How does a small protein hold on to a surface that is both greasy and charged? The target is the regulatory protein RecX from Chloroflexota, and the site is a stretch of helices and loops where aromatic rings lie among arginines and other polar side chains. A binder must cover those rings without stranding the polar groups beside them. Ours is a nanobody, with binding loops CDR1, CDR2 and CDR3.

Target sequence: MPVVTAVEVQKRSKERVNIYLDGSYAFSLNIVDAASLRTGQSLSDSEIAAMRGEDAVVRAVDSAARFLGHRPRSVSEVRRNLKDKEFDAGIIDAAIERLERMGYLDDTAFAQYWVENRIQFKPLGSSALRFELRQKGISDAVIQHALADLNDQHGARQAAEPLLRRMRGTHRRTAWQKLSTTLARRGFAFEDVRAALDELFQDVEADDDTFFAGEDDDTEHEP

Starting nanobody: QVQLVETGGGLVQAGGSLRLSCAASGRTIILLPIAWFRQAPGTEREFVALIEIFGSTSYADSVKGRFVISRDNDKNMAYLQMNSLKSEDTAIYYCGAGFSDDGYDYTDEDEYLYWGQGTQVTVSS

The two are predicted to dock like this:
């Protein structure tokens, strides 16, 4: 059985130590995990493998925690992040399992967050939201649940309202066509676009019946 | 939807302490950064403190060393311990939660998804 011959703090990291077995470098550990090791101690191959495996999982969890610091992430996002940092697949699986048990990974909670974030900051229709959530690796069942109470007509109105305010004085038909095209590109279905724009246009005209250009105004502006 | 309710405000003499609470309902806050903002009459809301998902904290310069933000995910609560209060701390205090993006400008109130109704803190001389 190999014998610990040195435990040396790394030059670049005071939190990590190098373990020497039988005079040769063997592996590194976090200084806390190495605290029970001493020179002259024998370690079996299975003890060495277990120490290296646990250290790798701890490092993967710590890496994912930094990625999770500001917002929820999907399991797929964390898996890709850890893969890009070259953690082994078995280590990634173990890290994800720990994060799920601690409550820091939850695809249902992520999907709800994503939908609410988009409604408030980047209104999208249900089809675009479904596409984004699929790209994040969210299952169809979770997506269906997250979108269940979404009101696409209301979302379409919210997306269109600031854009319409900048179209004061334009032709009513032209404004409708431009907004309809924009909302379709944002993933809103035609029925919801039509309902939202009909309501919104009626509201701005009720507030100001000269909001849009009249036929006479267009005739005067077309030489 | 997350609903936030602030409590613990009131009248306190300068130099005194108060502890504000932010109770969340609807969903757990474990996946949400939590911040406190305040608004004095005639001003915009200003940033006070942030606690991130894994517990890292940030403070406005005007409150650093006097205020401590904390969270209790099991109780779905966040707290602001306010010590050494000054008259300029008088404001309505608001609890905000959840970033629109990665929270690069966490001092901007427009970065936050959810807000409480606020609780009044008045510091008398």
């Amino acid at each position: 059985m190999p014998v610990v011959t040195a435990v040396e703090v790394q030059k670049r990291s005071k939190e990590r130590v190098n373990i020497y077995l039988d005079g040769s470098y063997a592996f590194s550990l976090n200084i806390v995990d190495a605290a029970s090791l001493r020179t002259g101690q024998s370690l079996s191959d299975s003890e060495i493998a277990a120490m290296r495996g646990e250290d790798a999982v701890v490092r993967a969890v710590d890496s994912a925690a930094r990625f999770l610091g500001h917002r929820p992430r999907s399991v797929s996002e964390v898996r890709r992040n850890l893969k890009d940092k070259e953690f082994d697949a078995g280590i990634i699986d173990a890290a994800i399992e720990r994060l799920e048990r601690m409550g820091y990974l939850d695809d249902t909670a992520f999907a709800q967050y994503w939908v609410e974030n988009r409604i408030q900051f980047k209104p999208l229709g249900s089809s675009a939201l479904r596409f984004e959530l699929r790209q994040k690796g969210i299952s169809d069942a979770v997506i269906q649940h997250a979108l269940a109470d979404l009101n696409d007509q209301h979302g379409a109105r919210q997306a269109a309202e600031p854009l319409l305010r900048r179209m004061r004085g334009t032709h009513r038909r032209t404004a409708w066509q431009k907004l309809s095209t924009t909302l379709a590109r944002r993933g809103f279905a035609f029925e919801d676009v039509r309902a939202a724009l009909d309501e919104l246009f009626q509201d701005v005209e009720a507030d100001d019946d000269t909001f849009f250009a009249g036929e006479d105004d267009d005739t005067e502006h077309e030489p | 939807q997350v609903q936030l309710v602030e409590t613990g405000g009131g009248l306190v003499q300068a130099g005194g302490s108060l502890r504000l609470s932010c109770a969340a309902s609807g969903r757990t806050i474990i996946l949400l950064p939590i911040a406190w903002f305040r608004q004095a009459p005639g001003t915009e809301r200003e940033f006070v403190a942030l606690i991130e998902i894994f517990g890292s904290t940030s403070y406005a310069d005007s409150v650093k060393g006097r205020f401590v933000i904390s969270r209790d995910n099991d109780k779905n609560m966040a707290y602001l311990q306010m010590n050494s209060l000054k008259s300029e701390d008088t404001a309505i205090y608001y609890c905000g939660a959840g970033f629109s993006d990665d929270g690069y400008d966490y001092t901007d109130e427009d970065e936050y998804l959810y807000w409480g109704q606020g609780t009044q803190v008045t510091v008398s001389s």

Residues are numbered sequentially along each chain, not by an antibody scheme. All structures and outcomes here come from computation, and none from experiment.

## Design 1: Tyr106Pro

The binder's Tyr106, in CDR3, makes no lasting contact with the target. Should Tyr106Pro be considered a downgrade from the starting design?

Result: No, a large predicted upgrade, and it becomes the running best. The proline makes no lasting contact either. Elsewhere, the binder's Arg27, Thr28 and Leu31 engage target Tyr113, while its Glu52 and Phe99 let go of target His70. Proline restricts the backbone, so it may act indirectly by reshaping the loop.

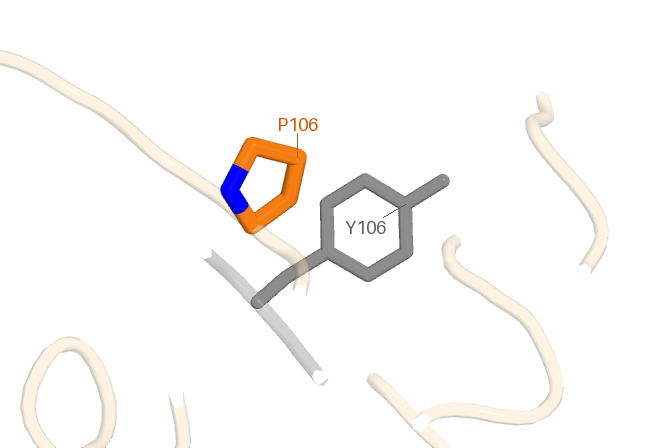
Tyr106Pro, with the old side chain gray and the new one orange; target residues, blue in the close-ups, are too distant to appear here. Throughout, dashed lines are the polar contacts of just the one model drawn; the text goes by what most predictions agree on, which may be fewer bonds.

## Design 2: Ser100Ala

The binder's Ser100, in CDR3, only grazes target Arg71 and Asn117. Would Ser100Ala be a step backward?

Result: Yes, predicted binding worsens greatly. The variant cannot be placed reliably on the target. Such light contacts do not explain so large a loss.

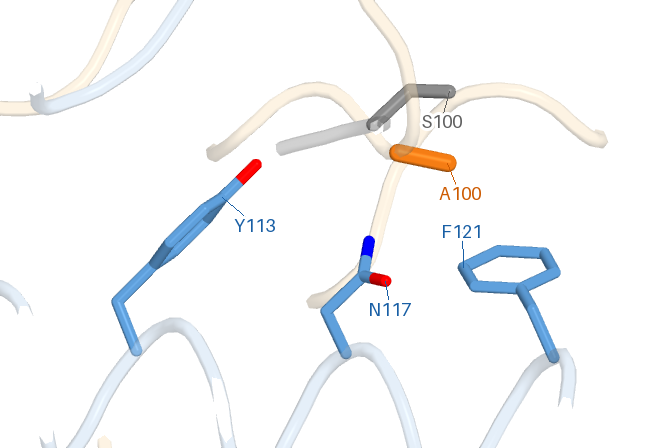
Ser100Ala beside target Tyr113, Asn117 and Phe121.

## Design 3: Tyr112Trp and Leu113Ala

In CDR3, the binder's Tyr112 brushes target Gln120 and Phe121, while its Leu113 nestles against Glu116, Asn117, Gln120 and Phe121 of the target. What do Tyr112Trp and Leu113Ala do to affinity?

Result: They lower predicted affinity sharply. The tryptophan only skims target Phe121, and the alanine touches that ring alone. A methyl group probably cannot fill the leucine's space, though either edit could be responsible.

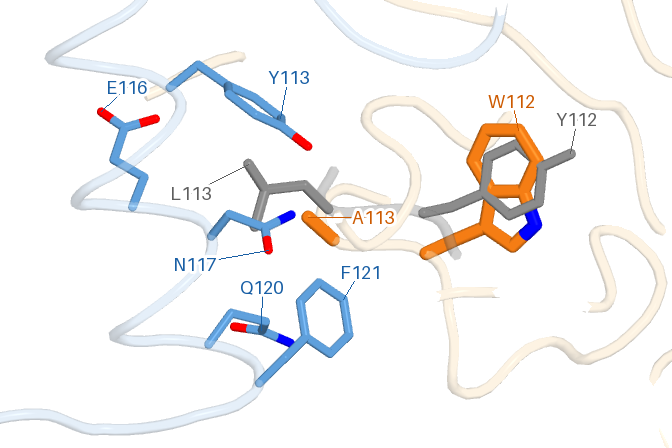
Tyr112Trp and Leu113Ala with target Tyr113, Glu116, Asn117, Gln120 and Phe121.

## Design 4: Asp101Glu

The binder's Asp101, in CDR3, forms a salt bridge with target Arg118. Is Asp101Glu a downgrade from the running best?

Result: No, essentially a lateral move in the prediction, and it is not kept. Glutamate retains the bridge, adds one to target Lys136 and leans on target Trp114. The charge both residues share may matter more than the extra reach.

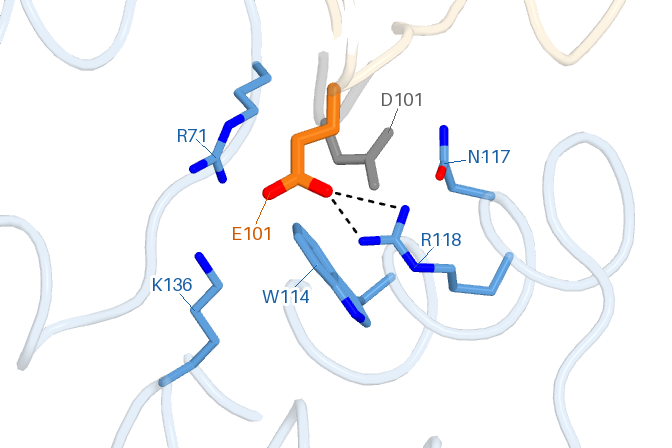
Asp101Glu with target Trp114, Arg118 and Lys136.

## Design 5: Pro33Thr and Phe99Tyr

The binder's Pro33, in CDR1, rests on target His70. Its Phe99, in CDR3, lies among target Arg71, Pro72, Tyr113, Trp114 and Asn117. Would Pro33Thr with Phe99Tyr set the binder back?

Result: Yes, predicted binding is far worse. The threonine merely grazes target Gly69. The tyrosine hydrogen-bonds to the backbone of target Tyr113 and Trp114, but the binder's Ile53 loses its hold on target Gly69 and Arg71. Added hydrogen bonds may not pay for disturbed packing, although we cannot separate the two edits.

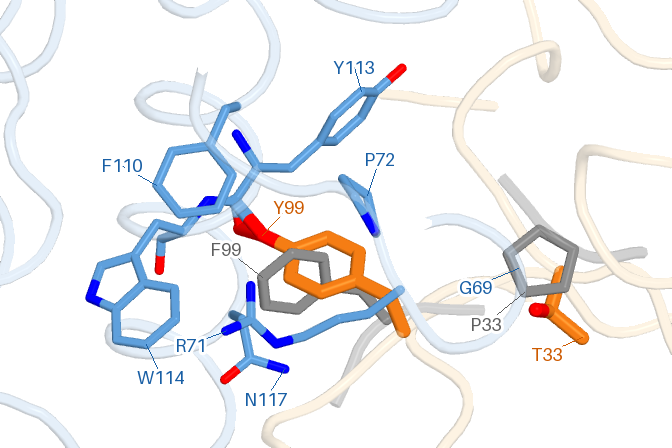
Pro33Thr and Phe99Tyr with target Gly69, Arg71, Pro72, Tyr113, Trp114 and Asn117.

## Design 6: Glu52Thr and Leu113Thr

The binder's Glu52, in CDR2, lies against target Gly69, and its Leu113 still occupies the patch around target Phe121. What happens to affinity with Glu52Thr and Leu113Thr?

Result: Predicted affinity falls steeply, and no dependable binding arrangement emerges. Threonine is shorter and more polar than leucine, so it may cover that patch poorly, but the loss of the glutamate could matter too.

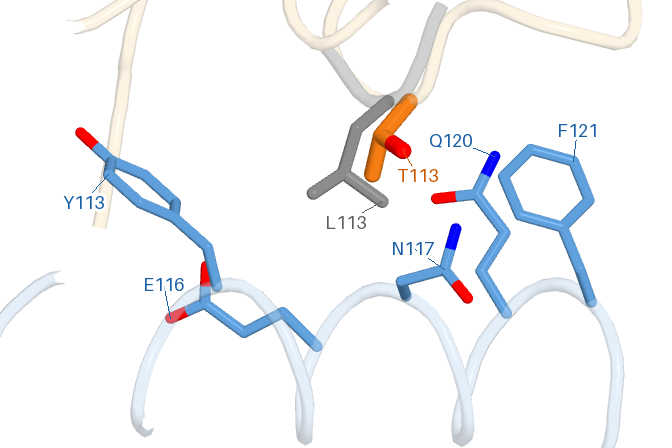
Leu113Thr, laid onto the earlier design's pose, near target Glu116, Asn117, Gln120 and Phe121.

## Design 7: Pro33Ile and Asp101Glu

The binder's Pro33 sits on target His70, and its Asp101 pairs with target Arg118. Should we count Pro33Ile with Asp101Glu as a downgrade?

Result: No, a predicted upgrade, and both edits join Pro106 in the running best. Each new residue keeps its predecessor's partner. Target His70 also gains a side-chain hydrogen bond from the binder's Glu52 and a backbone one from its Ser100, while a few other contacts slip away. Since Asp101Glu alone changes little, the isoleucine is the likelier cause, perhaps by settling the loops around the histidine.

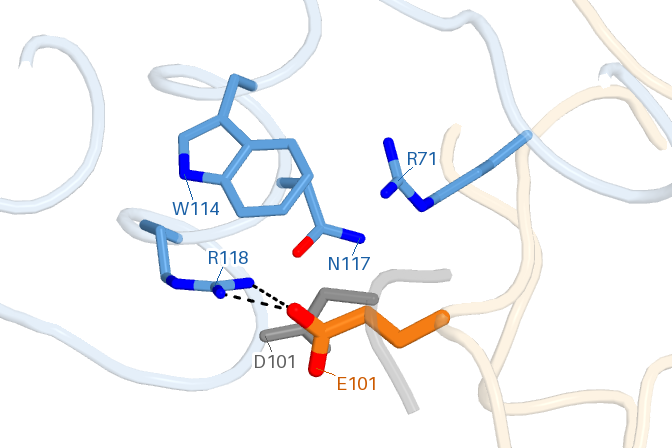
Asp101Glu with target Arg71, Trp114, Asn117 and Arg118.

## Design 8: Ile30Trp

The binder's Ile30, in CDR1, fits against target Gly103 and Tyr104. Would Ile30Trp be a step backward?

Result: Yes, a long one for predicted binding. The model finds no convincing placement. The broad indole ring is probably too bulky for a position so close to the target's loop.

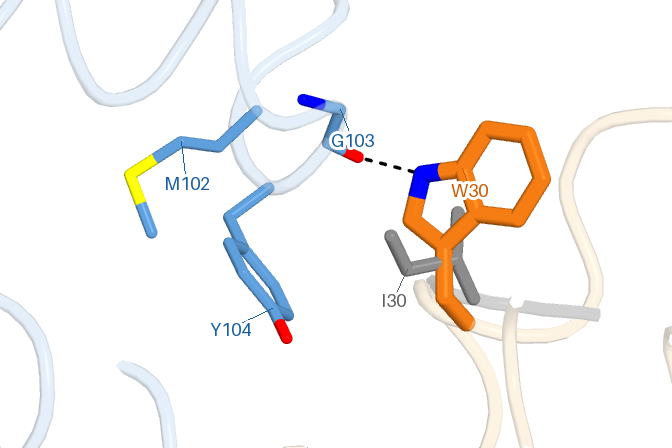
Ile30Trp beside target Met102, Gly103 and Tyr104.

## Design 9: Ser100Ala and Asp110Asn

In CDR3, the binder's Ser100 now shares a backbone hydrogen bond with target His70, and its Asp110 lightly touches target Phe121. What do Ser100Ala and Asp110Asn do to affinity?

Result: They leave predicted affinity about unchanged, and neither is kept. Both contacts survive, and a backbone bond needs no serine hydroxyl. Compare Design 2, where that bond is absent and the same alanine is costly: tolerance here seems to depend on the rest of the binder.

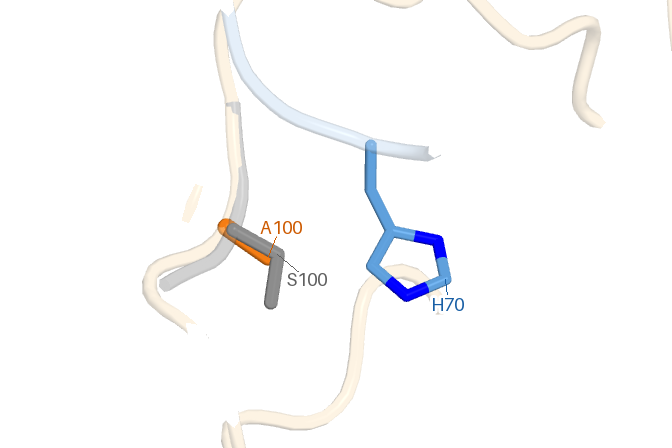
Ser100Ala next to target His70.

## Design 10: Asp110Asn

Now take the binder's Asp110 by itself, at the fringe of target Phe121. Is Asp110Asn a downgrade from the running best?

Result: No, the prediction is essentially level, and the running best stays. Asparagine makes the same glancing contact, which suggests that the charge contributes little.

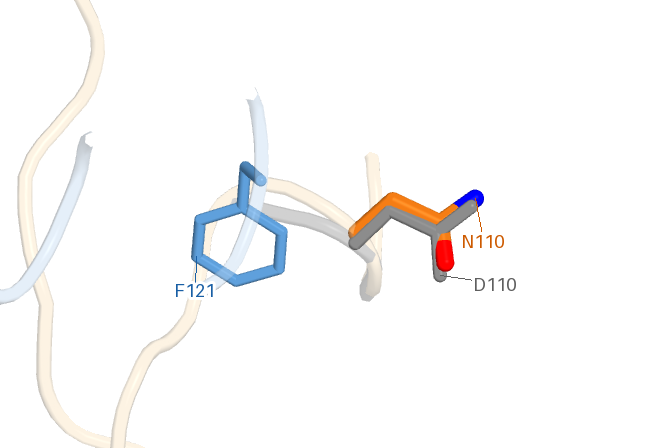
Asp110Asn near target Phe121.

## Design 11: Leu113Asp

The binder's Leu113 presses against target Asn117, Gln120 and Phe121. Would Leu113Asp be a step backward?

Result: Yes, predicted binding worsens drastically, with no trustworthy pose. This time the position is tested alone. Burying a carboxylate against a phenyl ring, near target Glu116, is probably costly, and a need for a sizeable nonpolar group would also fit the alanine and threonine designs.

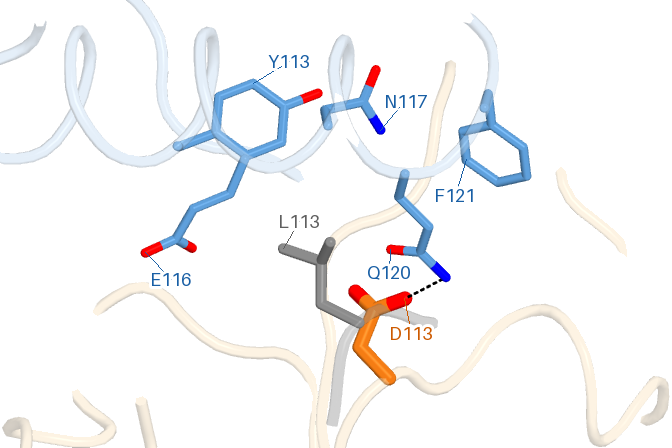
Leu113Asp among target Glu116, Asn117, Gln120 and Phe121.

## Design 12: Thr28Ile

The binder's Thr28, in CDR1, hydrogen-bonds through its backbone to target Tyr113. What does Thr28Ile do to affinity?

Result: It lowers predicted affinity, though less severely than the previous edit. The backbone bond persists, so the contacts offer no explanation. Isoleucine may simply add exposed nonpolar surface with nothing to cover it.

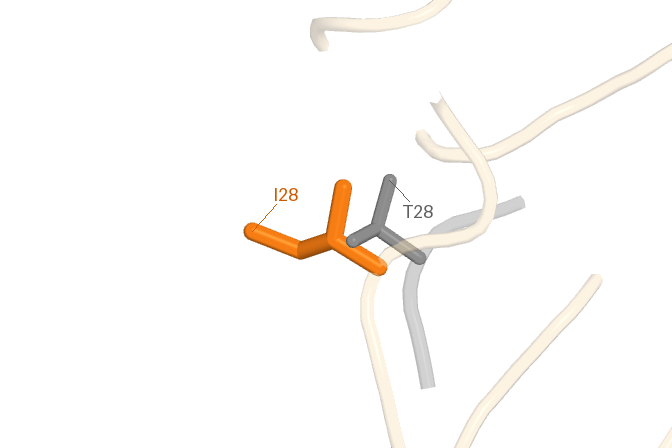
Thr28Ile, with no target residue near enough to be drawn.

## Design 13: Leu31Met and Asp110Asn

The binder's Leu31, in CDR1, is tucked among target Pro72, Tyr104 and Tyr113, and its Asp110 skims target Phe121. Should Leu31Met with Asp110Asn be considered a downgrade?

Result: No, a sideways move in predicted binding, and it is not carried forward. Methionine keeps target Pro72 and Tyr104 and trades Tyr113 for Ala109 and Phe110, while the asparagine behaves as before. This hollow apparently accepts another nonpolar side chain of similar size.

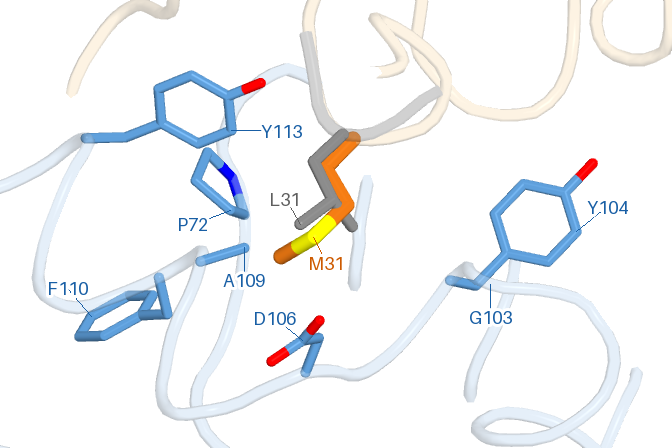
Leu31Met with target Pro72, Tyr104, Ala109, Phe110 and Tyr113.

## Design 14: Leu31Ser and Leu32Val

The binder's Leu31 fills that same hollow, and its neighbor Leu32 rests on target Tyr113. Would Leu31Ser with Leu32Val be a step backward?

Result: Yes, predicted binding is much weaker, and the complex cannot be modelled with confidence. Both edits shrink nonpolar side chains, probably leaving the target's tyrosines poorly covered, but neither can be blamed alone.

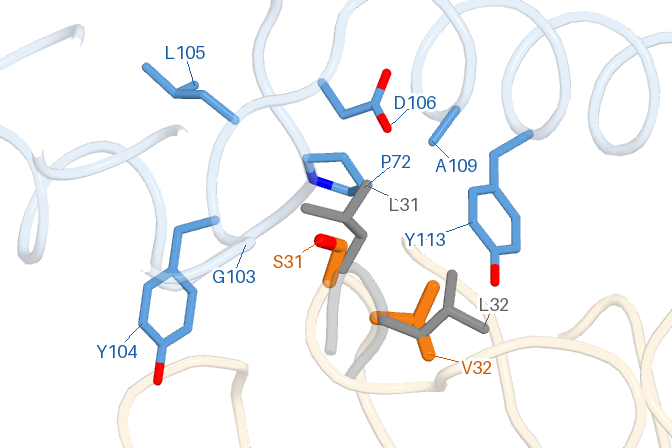
Leu31Ser and Leu32Val with target Pro72, Tyr104, Ala109 and Tyr113.

## What the target wants

The overall best is Design 7, carrying Pro33Ile, Asp101Glu and Tyr106Pro. It is predicted to bind far better than the start, with moderate confidence in the modelled interface.

Final nanobody: QVQLVETGGGLVQAGGSLRLSCAASGRTIILLIIAWFRQAPGTEREFVALIEIFGSTSYADSVKGRFVISRDNDKNMAYLQMNSLKSEDTAIYYCGAGFSEDGYDPTDEDEYLYWGQGTQVTVSS

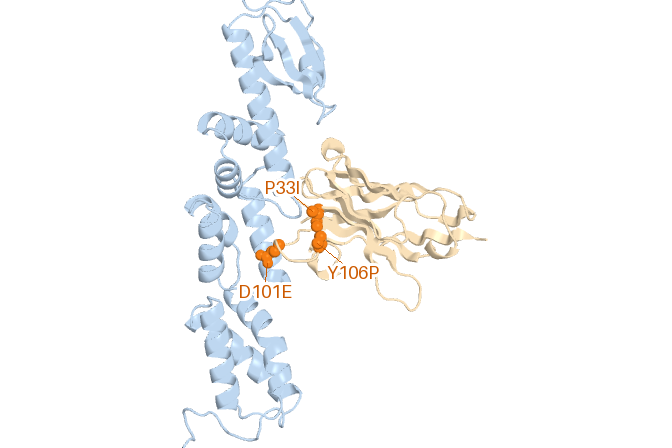
The final complex, with the target pale blue, the binder pale orange and the side chains that differ from the start as orange spheres.

The predictions favor medium-sized nonpolar side chains on the target's aromatic patches: binder Ile30 against target Tyr104, leucine or methionine at binder position 31 beside target Pro72 and Tyr104, and binder Leu113 against target Phe121. The binder's Leu32, Ile53, Phe54 and Phe99 extend this cover, though none is tested alone. Around target His70, the favored design brings together the binder's Ile33, Glu52, the backbone of position 100 and Pro106, which touches the histidine in the final model.

Charges sit beside complementary partners, with binder Glu101 at target Arg118, binder Asp102 at target Arg71 and Arg73, and binder Arg27 at target Glu116. Either acid serves at binder position 101, and position 110 tolerates losing its charge.

The predictions disfavor great bulk at binder position 30, isoleucine at 28, small or charged residues at 113, and shrinking 31 and 32 together. They also show that more contacts need not mean better predicted binding, and that an edit's effect can depend on the design that receives it.